The target is the nucleoside diphosphate kinase regulator from Burkholderiaceae.

Target sequence: MTATKTNTATLYLTELDVTRLERIASRADSAQLEDMLDSLLARATIVAPEEIPTDVVTMNTRLVCNLPGEQAPRNWTLVYPDAADFDAGRLSVLSPVGQALLGARAGQTVSYRLPDGREQQVSVAGIAFQPEASGQYTL

Starting nanobody, numbered sequentially along the chain: EVQLVESGGGLVQAGGSLRLFCAASGFTFKHYAFAWLRQAPGKRREWVALIFIQGGPQYADSVKDRFTISRDNAKNTVSLQMNSLKPEDTAIYFCARYDWNDGLLWGQGTQVTVSS

Modelled complex:
Amino acid sequence: MTATKTNTATLYLTELDVTRLERIASRADSAQLEDMLDSLLARATIVAPEEIPTDVVTMNTRLVCNLPGEQAPRNWTLVYPDAADFDAGRLSVLSPVGQALLGARAGQTVSYRLPDGREQQVSVAGIAFQPEASGQYTL
Amino acid sequence: EVQLVESGGGLVQAGGSLRLFCAASGFTFKHYAFAWLRQAPGKRREWVALIFIQGGPQYADSVKDRFTISRDNAKNTVSLQMNSLKPEDTAIYFCARYDWNDGLLWGQGTQVTVSS
């Protein structure tokens, strides 16, 4: 019998995603982005793209999310900032919700802080497309 | 060539059941999530059910507890079991495959008509 799936799962990140995020943080000269990345890396198990579990939200993963009080699910793709288009559902990893979703697992609920200081929750209903699961390790 | 081919539609009386099938070819089936959507005459296409590579299936409130989506990775098929059908379920039903961006790849659709 499976106990519970709502506790902390291992935080997996791919080597490529970490490398790209470190480059973005360095070029942006952003203390906030560097602090976010340092916090993630302190917790993360970093693996080759071929080894990432298929239920992990990686960069360029398409996922479906549920928000409290909303009946319709949200379709999002977690993207690097230059590909962002919130109205099209391409969510920048630099956004508060994007930061919370990176490394999340299908079935997990994560929290993020809005600019006004309020906390919001989002549940990952499922993974619709993960580049690594499809063999696209450098997408 | 990537293809999605729907089948199993038809005419059924209210309260009846139908099972729709979506046969997929031209890509590695297990790497993708799928959806069933439907479009009634004069209305926008609306989502019905989702099945993921990881995560539990999701259903629109209007079909929850009546419809069941499933997939068979060995046969490359997605199915939609539709029970307790109502006249408002009358529509063309489409199978769709997710992509990494904001696009969907569509099948040609299959007509479901529920008579009162």

All structures and mutation effects here are computed, with none measured experimentally.

## Step 1: Positions 31 and 98

Do H31→Y and Y98→P raise binding?

Prediction: They don't; they lower it sharply.

In the starting binder, H31 in CDR1 hydrogen-bonds to the backbone of target A133, while Y98 in CDR3 rests against target R62 and A128 and hydrogen-bonds to N75. The mutant cannot be placed reliably, so contacts can't tell us which change is responsible.

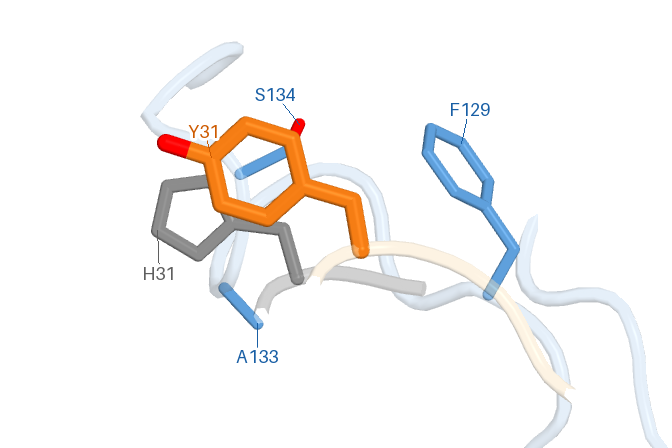
H31→Y near target F129, A133 and S134, with the old side chain gray, the new one orange and target residues blue. Throughout, dashed lines are the polar contacts of just the one model drawn; some don't hold up in repeat predictions, and the text doesn't count them.

## Step 2: Positions 98 and 104

Where does Y98→F with L104→Y stand against the baseline?

Prediction: Ahead of it.

Losing its hydroxyl costs binder residue 98 the hydrogen bond to target N75, but the ring keeps R62 and A128 and adds the hydrophobic V64. Further along CDR3, L104 only grazed target R62, whereas Y104 takes over the bond to N75. This division of labor may explain the gain. Both mutations enter the baseline.

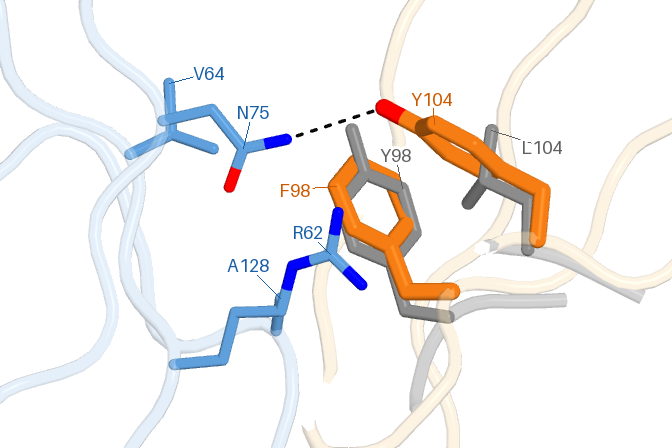
Y98→F and L104→Y with target R62, V64, N75 and A128.

## Step 3: Positions 54 and 104

What do Q54→Y and Y104→W do to binding?

Prediction: Greatly reduced binding.

Q54 in CDR2 hydrogen-bonds to target T54, lies against D55 and pairs backbones with I127. Binder Y104 bonds to target N75 through a hydroxyl that tryptophan lacks. Both replacements are bulkier, but with no dependable model of the complex, the cause stays open.

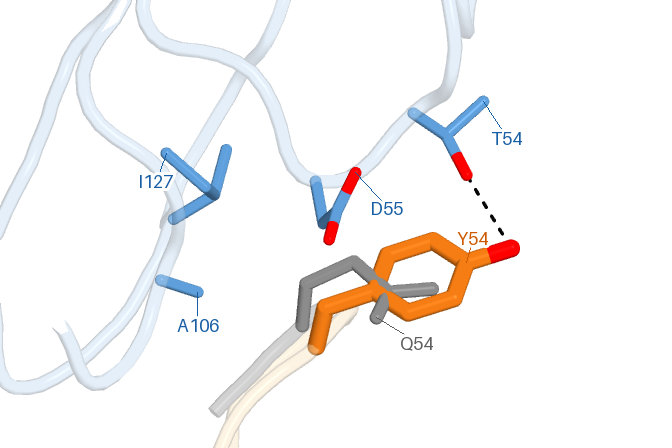
Q54→Y beside target T54, D55, A106 and I127.

## Step 4: Positions 31 and 55

Do H31→F and G55→A strengthen binding?

Prediction: No, they weaken it considerably.

Binder F31 touches target A133 and S134 but cannot make histidine's hydrogen bond. In CDR2, A55 skims the target just as glycine did, yet neighboring F52 and I53 lose their hold on target I127, including a backbone hydrogen bond. Either disturbance could contribute.

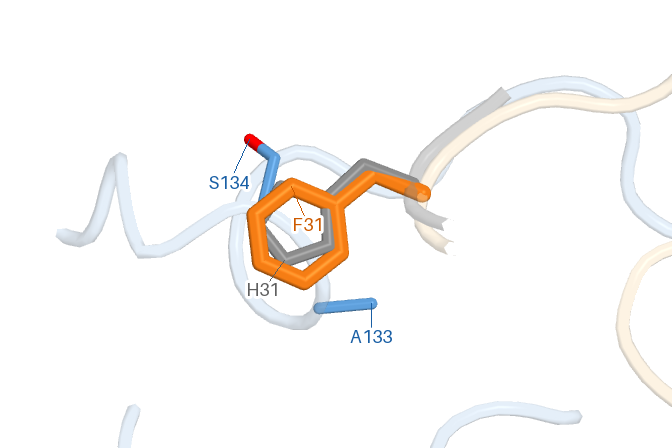
H31→F beside target A133 and S134.

## Step 5: Positions 31 and 54

How does H31→N with Q54→A compare with the baseline?

Prediction: About level with it.

Binder N31 preserves the hydrogen bond to target A133. A54 gives up the bond to target T54 but keeps its contact with D55 and its backbone pairing with I127, suggesting that the glutamine side chain is dispensable. The backbone bond between binder A33 and target A128 also goes. Neither mutation is kept.

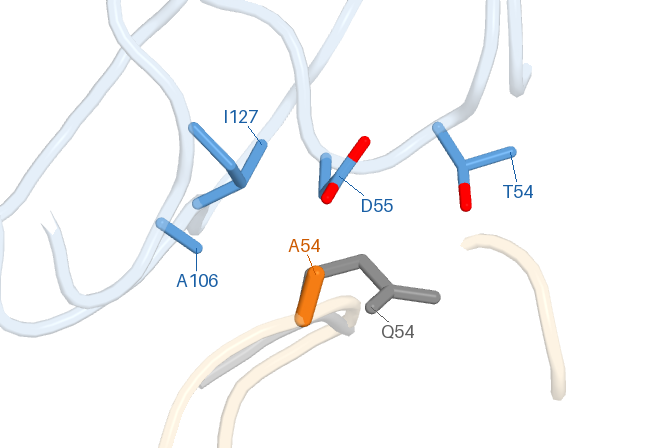
Q54→A with target T54, D55, A106 and I127.

## Step 6: Positions 99 and 101

What is the effect of D99→E and N101→G on binding?

Prediction: Greatly enhanced binding.

Both CDR3 residues previously hydrogen-bonded to target R62 through backbone contacts. Glutamate, one carbon longer than aspartate, now forms a salt bridge with that arginine, while G101 makes a backbone hydrogen bond with target T77. Glycine's flexibility may let the loop settle differently, though the two effects can't be separated.

Binder F98 also gains a backbone bond with target R62, and binder L50 shifts from target V64 to P73. One likely cost is that binder R97 approaches the similarly charged R62. Both mutations join the baseline.

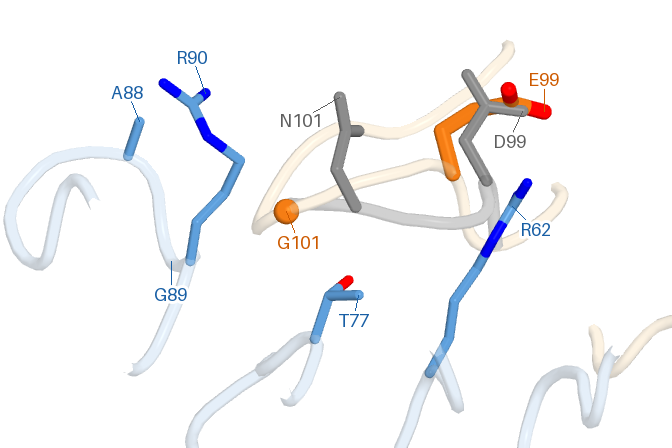
D99→E and N101→G with target R62, T77 and R90, the old binder overlaid on the new pose.

## Step 7: Positions 101 and 102

Do G101→R and D102→P improve binding?

Prediction: They don't; it falls steeply.

Binder R101 trades the backbone bond with target T77 for one with R62. P102 still touches target A88 but loses D102's backbone bond to it, and binder F98 loses its bond with R62. Replacing glycine and adding a rigid proline plausibly disrupts the loop's shape.

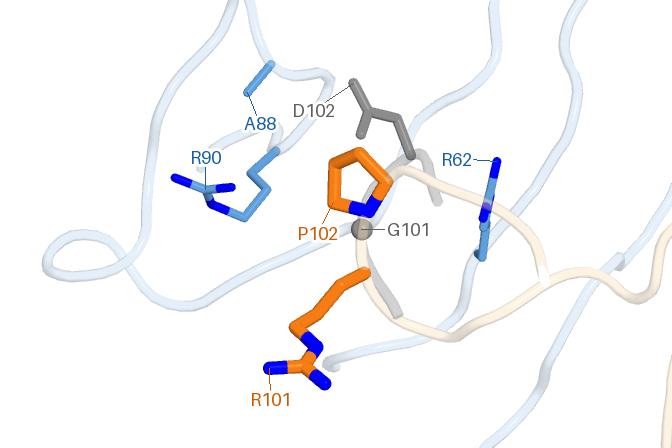
G101→R and D102→P with target R62, A88 and R90, the old binder overlaid on the new pose.

## Step 8: Positions 31 and 98

Where does H31→N with F98→P rank against the baseline?

Prediction: Roughly even.

Binder N31 retains target S134 but no longer touches F129. P98 gives up the ring's contacts with target V64 and N75 while keeping A128 and the backbone bond with R62. In this loop, an aromatic residue at 98 appears optional. The baseline stays.

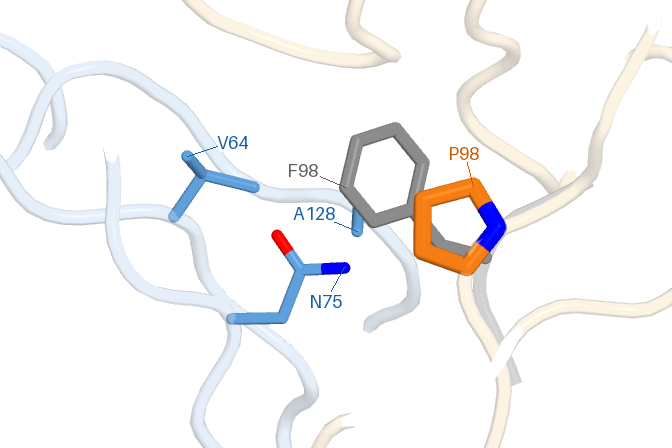
F98→P near target V64, N75 and A128.

## Step 9: Positions 98 and 100

How do F98→P and W100→Y affect binding?

Prediction: Essentially unaltered binding.

This time binder P98 keeps only target A128, so even its bond with R62 seems expendable. At CDR3 position 100, tyrosine covers target T77, V79 and R90 as tryptophan did, missing only N60. The smaller ring apparently suffices. Neither change is adopted.

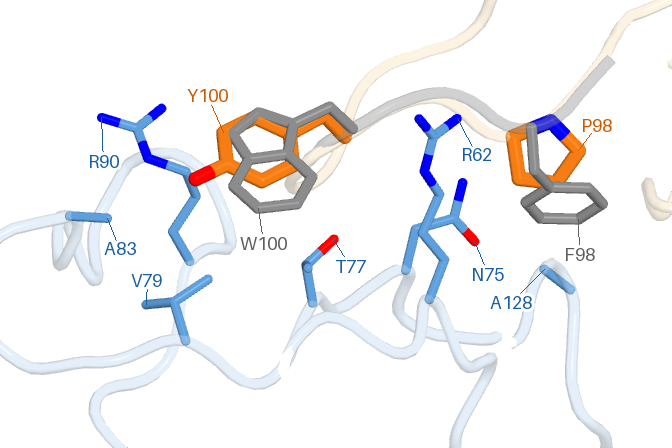
F98→P and W100→Y with target T77, V79, R90 and A128.

## Step 10: Positions 31 and 100

Do H31→N and W100→Y raise binding?

Prediction: They don't; binding is about flat.

Binder N31 again lets go of target F129, and Y100 lets go of target N60. Their other contacts survive, which suggests that those two are peripheral. The baseline is unchanged.

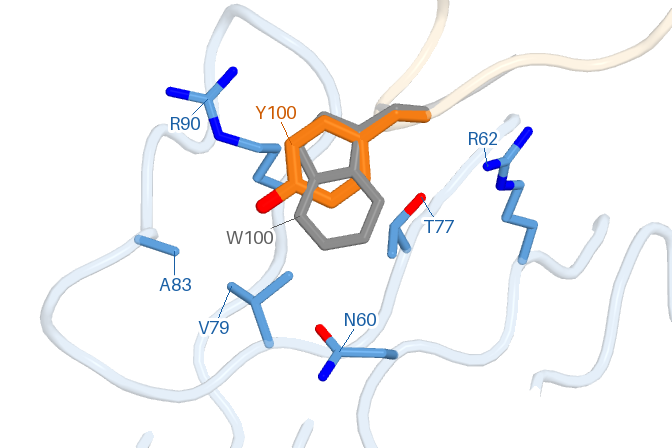
W100→Y among target N60, T77, V79 and R90.

## Step 11: Positions 55 and 100

Where does G55→S with W100→Y stand against the baseline?

Prediction: Approximately level.

Binder Y100 sits as before. Serine adds a hydrogen bond to the backbone of target A125, where glycine hardly made contact, but binder F52 leaves target I127, and I53 and Q54 lose their backbone bonds to it. The new bond may offset those losses. Neither mutation carries forward.

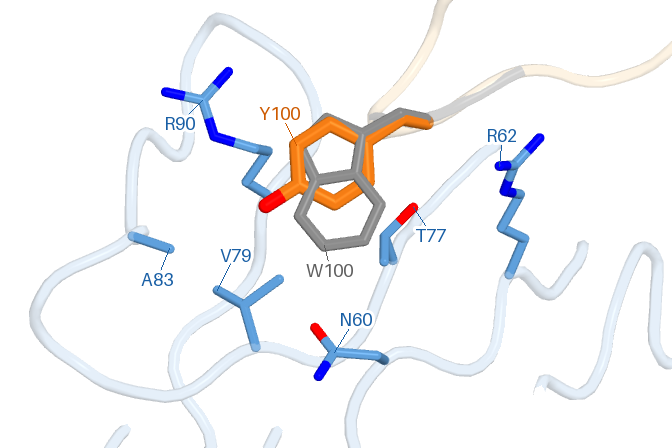
W100→Y with target N60, R62, T77, V79 and R90.

## Step 12: Positions 32 and 99

What do Y32→H and E99→W mean for binding?

Prediction: Much weaker binding.

In CDR1, Y32 rested against target F129, while the smaller histidine only brushes A128. Binder W99 lies against target R62 but has no charge to sustain the salt bridge. Losing either the aromatic contact or the charge pair could account for the drop.

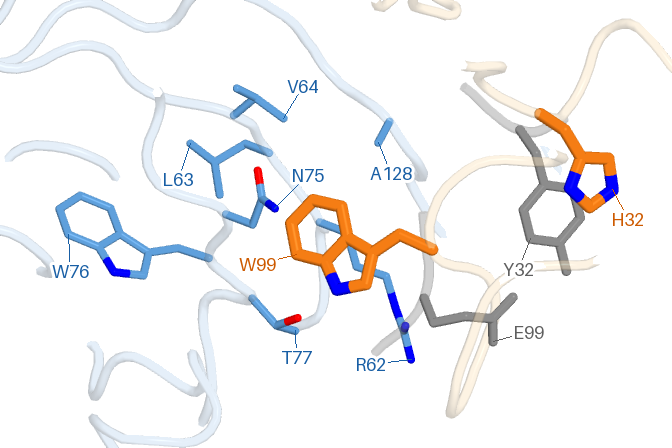
Y32→H and E99→W with target R62, V64, T77 and A128.

## Step 13: Positions 100 and 104

Do W100→Y and Y104→S increase binding?

Prediction: No, they cut it substantially.

Binder S104 loses the hydrogen bond to target N75, presumably being too short. Y100 moves from target T77, V79 and R90 to N60, F129 and L139, much where tryptophan sat in the starting design. Since W100→Y was tolerated in three other pairings, suspicion falls on Y104→S, though it was not tried alone.

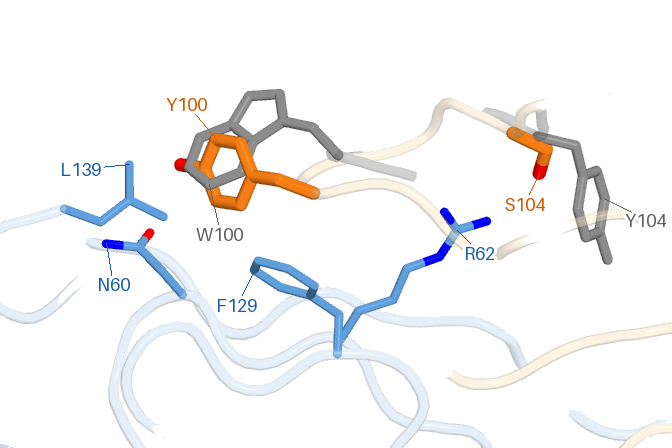
W100→Y and Y104→S with target N60, R62, F129 and L139, the old binder overlaid on the new pose.

## Step 14: Positions 98 and 101

How does F98→Y with G101→A compare with the baseline?

Prediction: Far behind it.

Binder Y98 regains its hydrogen bond to target N75 but loses the backbone bond with R62. A101 keeps its bond with target T77, although binder W100 slips off that residue. An added hydroxyl or methyl may unsettle the loop, but the contacts don't clearly explain so large a drop.

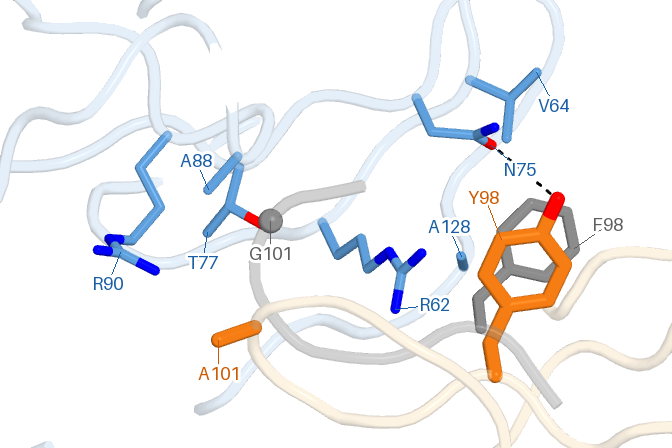
F98→Y and G101→A with target R62, V64, N75 and T77.

## Step 15: Positions 31 and 32

What is the consequence of H31→Q and Y32→L for binding?

Prediction: Strongly reduced binding.

Binder Q31 touches target A133 instead of F129 and S134, and L32 finds no lasting contact. Both residues thus let go of target F129. Together with step 12, this suggests that Y32 matters, though each replacement came with a second mutation.

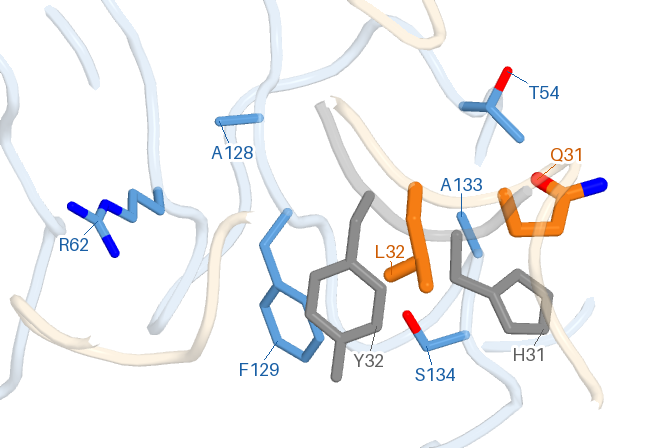
H31→Q and Y32→L with target F129, A133 and S134.

## What this target wants

The best design comes from step 6. It carries Y98→F, D99→E, N101→G and L104→Y, and is predicted to bind far better than the start, with a confidently modelled interface.

Final sequence: EVQLVESGGGLVQAGGSLRLFCAASGFTFKHYAFAWLRQAPGKRREWVALIFIQGGPQYADSVKDRFTISRDNAKNTVSLQMNSLKPEDTAIYFCARFEWGDGYLWGQGTQVTVSS

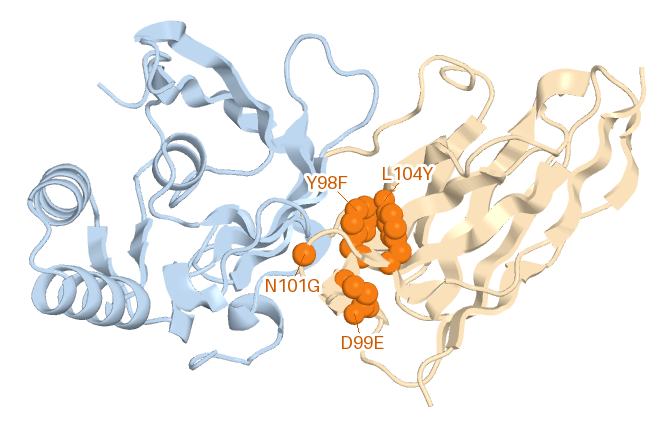
The final complex, with the target pale blue, the binder pale orange and side chains that differ from the start as orange spheres.

In the binder's CDR3, the predictions favor glutamate at 99 to pair with target R62, glycine at 101 beside T77, and tyrosine at 104 to reach N75. Position 100 takes tryptophan or tyrosine against target T77, V79 and R90. Position 98 accepts phenylalanine or, once E99 and G101 are present, proline.

Elsewhere, they favor keeping binder Y32 against target F129, and histidine or asparagine at 31. Binder A33, F52, I53 and Q54 line the target strand from A125 to A128, partly through backbone bonds, and alanine also serves at 54.

The predictions argue against aromatic bulk at binder 54, phenylalanine or tyrosine at 31, a side chain at 101, proline at 102, and giving up Y32, E99 or Y104. Because every mutation came in a pair, these remain inferences about individual positions.